Target, the archaeal small ribosomal subunit protein eS17: MGRIKQASLKRVANDLMENYGGEFTTDFDTDKFKVQEHTDVRSKKIRNRIAGYIVKVTRNKEAEERKEQESLIESSDSKPTDMEQE

Starting minibinder, 91 residues: GPPYTIEIEEDDDGTLYINLDYDGKDYDIIITPDPNDPNTVLVEINGGEPMIVPKKYVPKLKGDYLKVTKKQASKDINKFVDLLIRLIAQQ

Structure prediction before any mutation:
Amino acid sequence: MGRIKQASLKRVANDLMENYGGEFTTDFDTDKFKVQEHTDVRSKKIRNRIAGYIVKVTRNKEAEERKEQESLIESSDSKPTDMEQE
Amino acid sequence: GPPYTIEIEEDDDGTLYINLDYDGKDYDIIITPDPNDPNTVLVEINGGEPMIVPKKYVPKLKGDYLKVTKKQASKDINKFVDLLIRLIAQQ
């Protein structure tokens, strides 16, 4: 089993999320299965590492989307001057 | 305690990718710098919720890679594995 470079691992994970993003969740076991389904990576260790990275990115993305929605609500609700110019 | 094998790989941004084989089970662990506190790290075990851990408990690698069994591990690595096992038990 050859060692996969971290840049290649992230590239594979990002490609999976672009092509199959609706199938990936924040559930590690589910994402491990989906990685196995959609790649030809034979190493269980590497597949698990890809899945862990996908869970991490997905969790962070959902948190950022939640924060962005909260910011939009606060901006529209609290202060008309939030659109002030430079 | 029980035998283990730990494999640690460090990314350019300071992220650790860890595989721990302990008690017949494989644990996939990611440790990242805490963006909110330079003195802590975030530990995610098998895609679980991040746990905040003091950075001082994470050993410094001489390079960016280590793979050792319990018998091969230094005292610092053994203490680190003991910490990981305790965090696993909290899951």

The site was largely helical and rich in positive charge. The binder's strands and loops lay across it, with acidic side chains facing target R3, K10, K45, R49, K56 and R59. Every structure and binding effect described here was computed, not measured. Each mutant was compared with the template, the best design up to that point, and all mutations were in the binder.

## Mutant 1

Predicted affinity with E9A, G47Q and E49K was compromised. Binder E9, on strand 1, had hydrogen-bonded to target Q6 and formed a salt bridge with R49, while binder loop residues G47 and E49 lay by target R59. The mutant could not be placed reliably. Trading two acids for alanine and lysine may have suited this basic surface poorly, but no mutation was isolated.

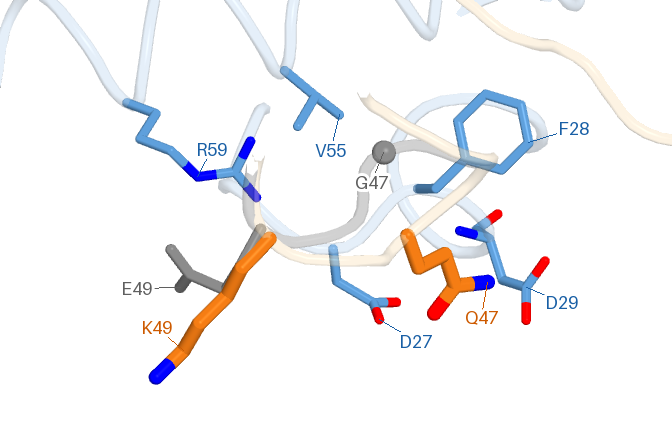
G47Q and E49K laid onto the template's pose near target F28, V55 and R59, with old side chains gray, new ones orange and target residues blue. Here and below, any dashes link polar atoms that lie close in one sampled model; the text goes by what most predictions agree on, which may be fewer bonds.

## Mutant 2

The binder bearing N19A was predicted to engage the target less tightly than the template did. Binder N19, on strand 2, had only grazed target K45, yet alanine left no convincing pose. So slight a contact did not explain the loss.

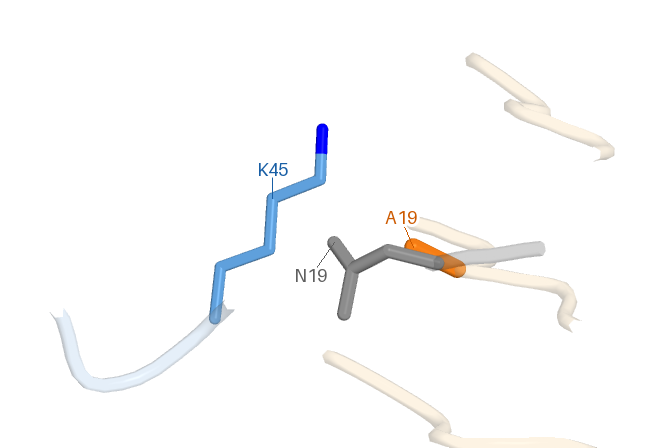
N19A beside target K45.

## Mutant 3

Once Y17E, D28N and Y65L were introduced, the design became a tighter binder in the model, and the new template. On strand 2, binder Y17 had rested against target Q6 and R49; glutamate hydrogen-bonded to the first and paired with the second. On strand 3, binder N28 stayed against target F28 and N48 but lost the hydrogen bond to N48. Binder position 65 went from brushing target R3 to making no lasting contact. The pose shifted, adding a salt bridge from binder D26 to target K32. Credit could not be divided among the mutations.

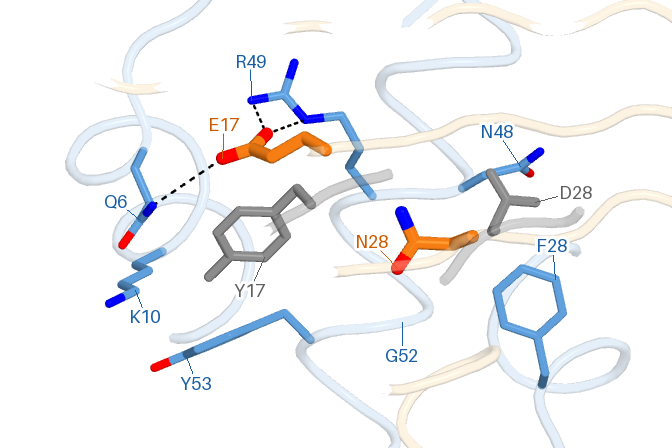
D28N and Y17E near target Q6, F28, N48 and R49.

## Mutant 4

With D11Q, N28F and G48W, computed affinity was severely compromised. Binder position 11 lost its hydrogen bond to target Q6. The new phenylalanine added contact with target R49, and the tryptophan leaned on target R59, but binder E10 lost its backbone hydrogen bond to target R3. The added aromatic surface perhaps could not offset the missing polar bonds.

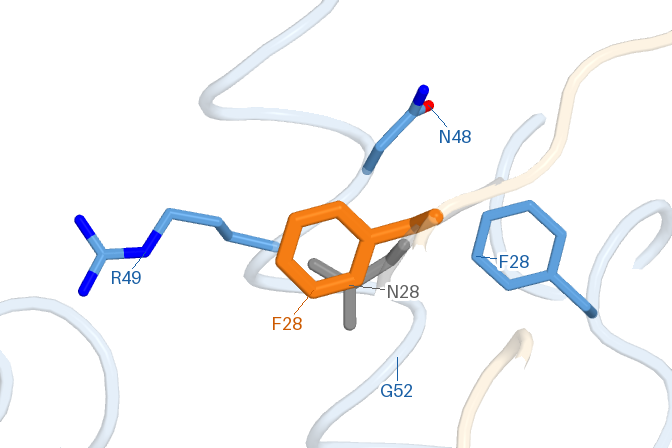
N28F among target F28, N48, R49 and G52.

## Mutant 5

The binder bearing E17Y was expected to hold the target more tightly than the template did, and replaced it. The restored tyrosine gave up glutamate's hydrogen bond and salt bridge to lie against target Q6 and K10. As the pose shifted, binder E9 gained a hydrogen bond to the backbone of target Q6. A ring probably fitted these long side chains better than an acid did. This reversal also suggested that mutant 3 had owed its gain to D28N, Y65L or both.

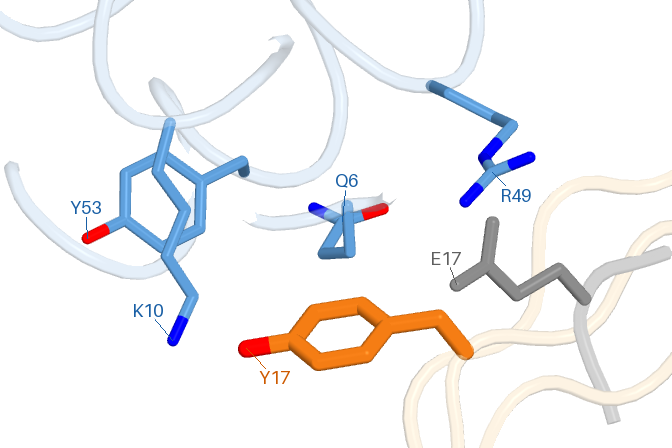
E17Y near target Q6, K10, R49 and Y53.

## Mutant 6

Once E9A was introduced alone, the design became a far weaker binder by prediction. Binder E9 had touched target K5 and Q6, hydrogen-bonded to the Q6 backbone and paired with target R49. Alanine lacked both the reach and the charge, and no dependable pose remained. The glutamate appeared to be an anchor.

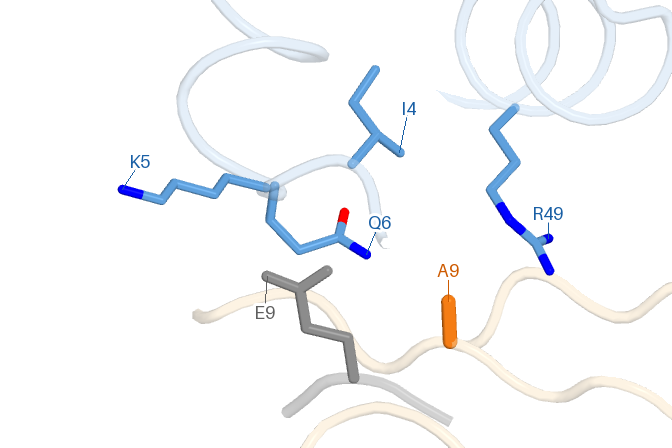
E9A beside target I4, K5, Q6 and R49.

## Mutant 7

Modelled affinity with N19A, G24K and N28D fell sharply. In the template, binder N19 lay against target K45 and R49, binder N28 skimmed target F28, N48, R49 and G52, and binder G24 sat in a loop without lasting target contact. The mutant found no credible placement. The lysine might have strained the loop or repelled the basic target, but its effect was not separated from the others.

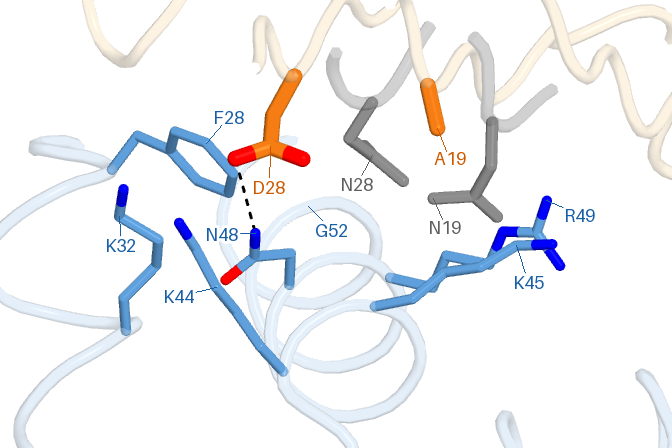
N28D and N19A near target F28, K45, N48 and R49.

## Mutant 8

The binder bearing N46L was predicted to grip the target far less tightly than the template did. Both side chains at this loop position contacted target F28, and leucine would seem a natural partner for that ring. Yet the pose shifted, and binder E9 lost its hydrogen bond to the target Q6 backbone, although binder D13 and Y17 gained bonds to target K56. Asparagine may have supported a loop shape that leucine could not.

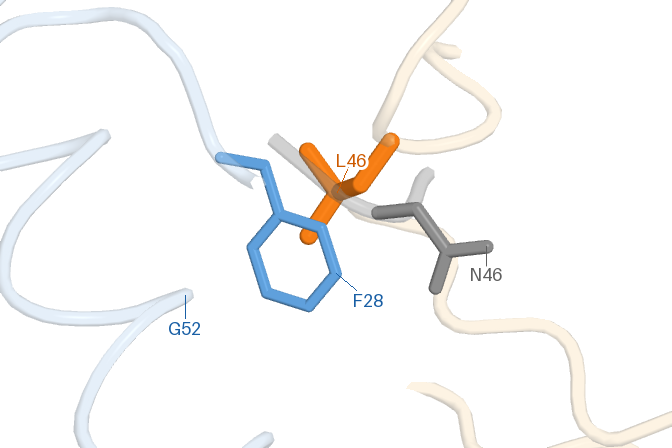
N46L beside target F28 and G52.

## Mutant 9

With E7K, D11L and L66I in place, the design became a much weaker binder in the calculation. On strand 1, binder E7 and D11 had formed salt bridges with target K45 and K10, while binder L66 touched target R3. No trustworthy pose emerged. Removing both acids, and setting a lysine opposite a lysine, was a plausible cause.

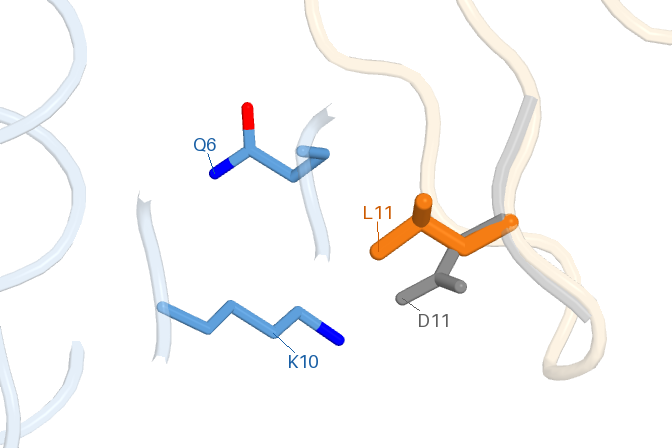
D11L laid onto the template's pose beside target Q6 and K10.

## Mutant 10

Predicted affinity with D26S, I30H and G47L was essentially unaltered, and the template was kept. The binder nevertheless adopted a different pose. Its position 26 moved from target N48 to K56, R59 and N60, and its position 30 from target G52 and K56 to R49. Binder position 47 exchanged a backbone hydrogen bond to target R59 for contact with target L9, K10 and Y53. This said little about how the mutations would suit the template's pose.

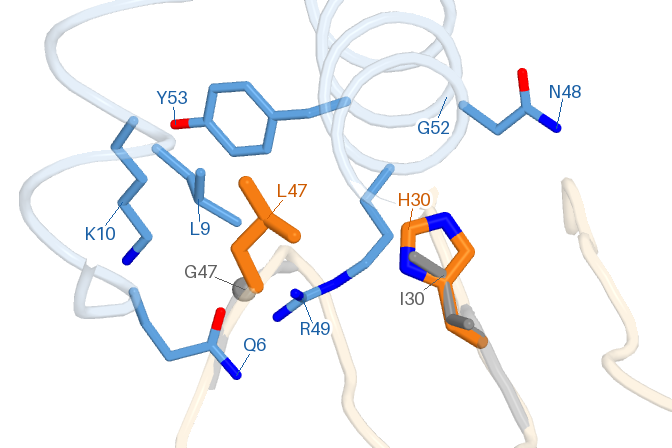
G47L and I30H, with the old binder laid onto the new pose, near target L9, K10, R49 and Y53.

## Mutant 11

The binder bearing E49Y was expected to engage the target about as tightly as the template did, so the template stayed. Glutamate and tyrosine alike merely brushed target R59, suggesting that this loop side chain contributed little in that pose.

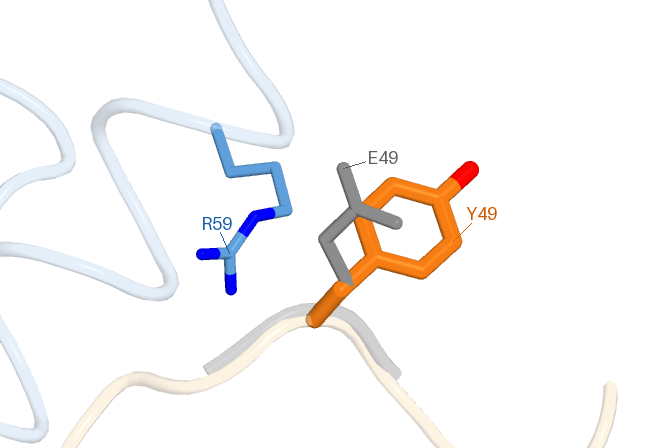
E49Y beside target R59.

## Mutant 12

Once E44S was introduced, the design became a far weaker binder in the model. Binder E44, on strand 4, had formed salt bridges with both target K56 and R59. The short, neutral serine kept neither, and binder T32 and E9 lost hydrogen bonds as well. The glutamate probably steadied the wider interface.

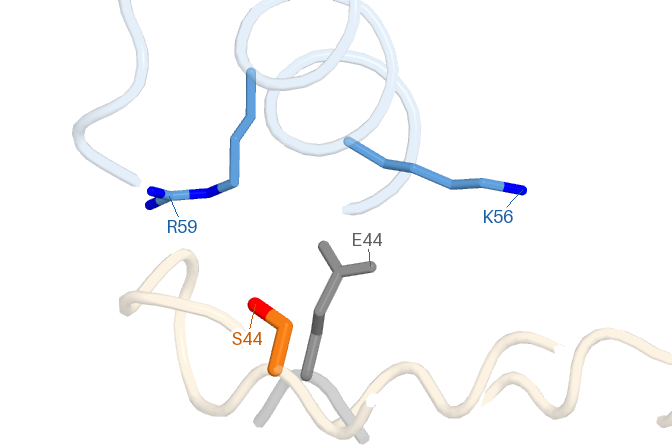
E44S near target K56 and R59.

## Mutant 13

Computed affinity with T15N, N19A and N28D improved, and this mutant became the template. Binder position 15 made no lasting target contact before or after. Binder A19 kept contact with target K45 but not R49, while binder D28 settled against target F28, N48 and R49 and formed a salt bridge with that arginine. In the shifted pose, binder D21 and D26 both paired with target K44.

Mutant 7 had shared N19A and N28D on the same template. The contrast therefore pointed to harm from G24K, help from T15N or both, which the contacts could not resolve. N19A, unfavorable alone in the starting design, evidently depended on its context.

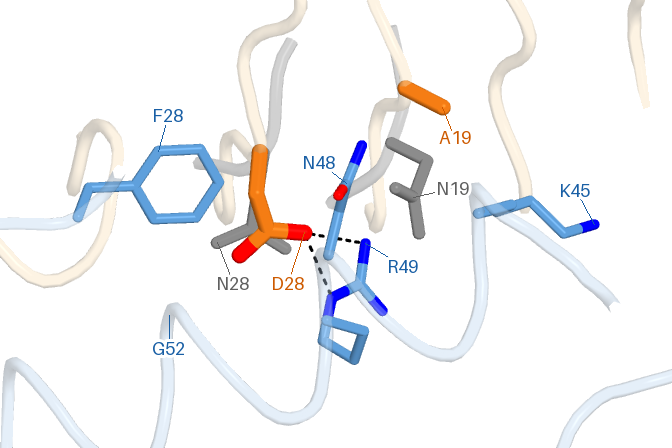
N28D and N19A among target F28, K45, N48, R49 and G52.

## Mutant 14

The binder bearing E7H, D21N and K67R was predicted to hold the target far less tightly than the template did. Binder E7 and D21 had paired with target K45 and K44, whereas binder K67 had no persistent target contact. The mutant could not be positioned with confidence. Polar replacements perhaps could not stand in for negative charges at these adjacent lysines.

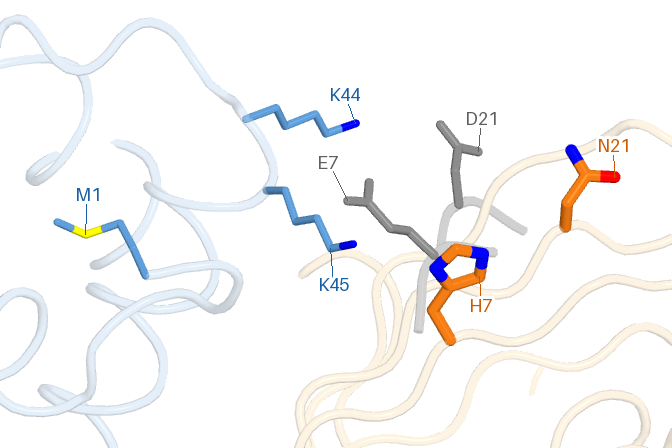
E7H and D21N near target K44 and K45.

## Mutant 15

After D26R, G47W and G48Y, the design became a much weaker binder by prediction. Binder D26 had paired with target K44, and both binder glycines had made backbone hydrogen bonds to target R59. No reliable pose was found. Charge reversal, crowding of the loop or both could have been responsible.

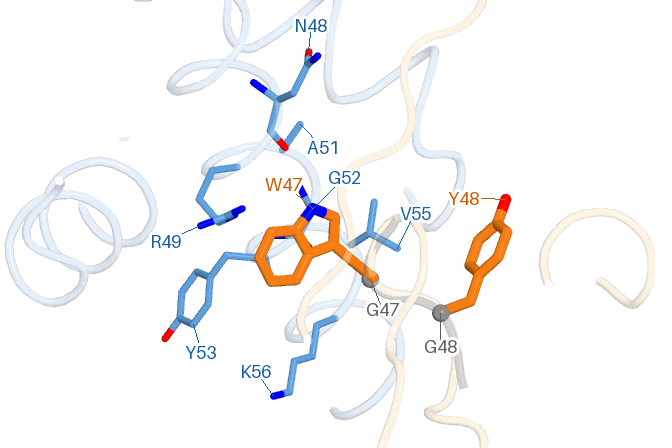
G47W and G48Y laid onto the template's pose near target G52, V55 and K56.

## Mutant 16

Modelled affinity with E9F was heavily compromised. Binder E9 now lay against target R3 and hydrogen-bonded to the backbone of target I4, and phenylalanine left no convincing pose. Since a small and a large nonpolar residue had each fared badly here, the carboxylate seemed to be what mattered.

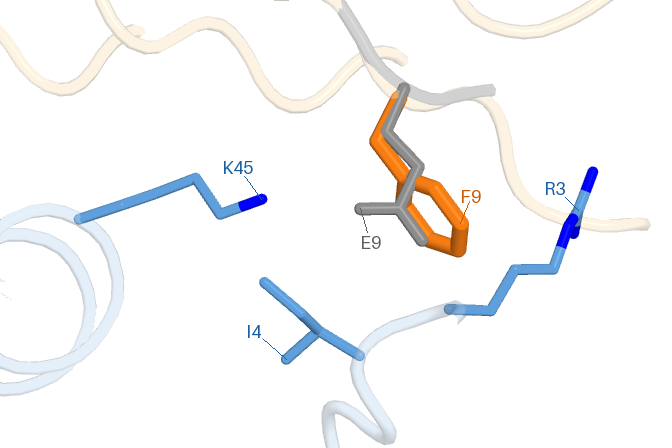
E9F laid onto the template's pose near target R3, I4 and K45.

## What the target wants

Mutant 13 was the best design overall, with a confidently modelled interface and predicted binding far better than the starting design's. Positions 17 and 28 had reverted, leaving only T15N, N19A and Y65L as net changes.

Final design: GPPYTIEIEEDDDGNLYIALDYDGKDYDIIITPDPNDPNTVLVEINGGEPMIVPKKYVPKLKGDLLKVTKKQASKDINKFVDLLIRLIAQQ

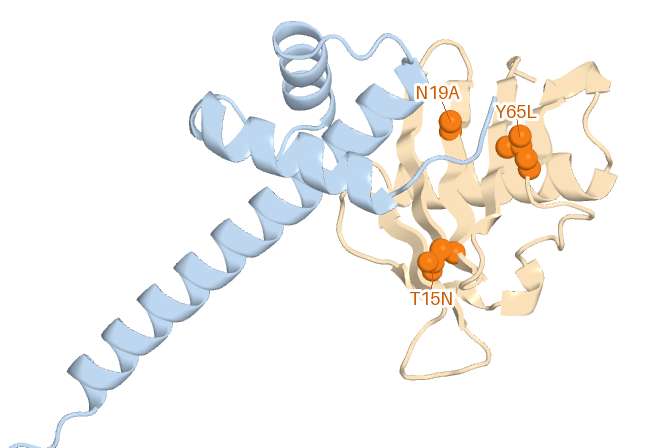
The final complex, with the target pale blue, the binder pale orange and side chains that differ from the start as orange spheres.

The predictions favored an acidic binder face matched to the target's lysines and arginines. Single mutations gave the clearest support for glutamate at binder position 9, near target R3 and I4, and at binder position 44, opposite target K56. They also favored binder Y17 over glutamate against target Q6, and binder N46 over leucine against target F28.

Less direct evidence supported acids at binder positions 7, 21 and 26, facing target K45 and K44, and glycines at binder positions 47 and 48, whose backbone bonded to target R59. Binder D28 paired with target R49, though asparagine had served in earlier templates.

The predictions generally disfavored removing or reversing the interface charges, and putting aromatic bulk in place of the two loop glycines. Extra hydrophobic contact alone was no dependable route to tighter predicted binding.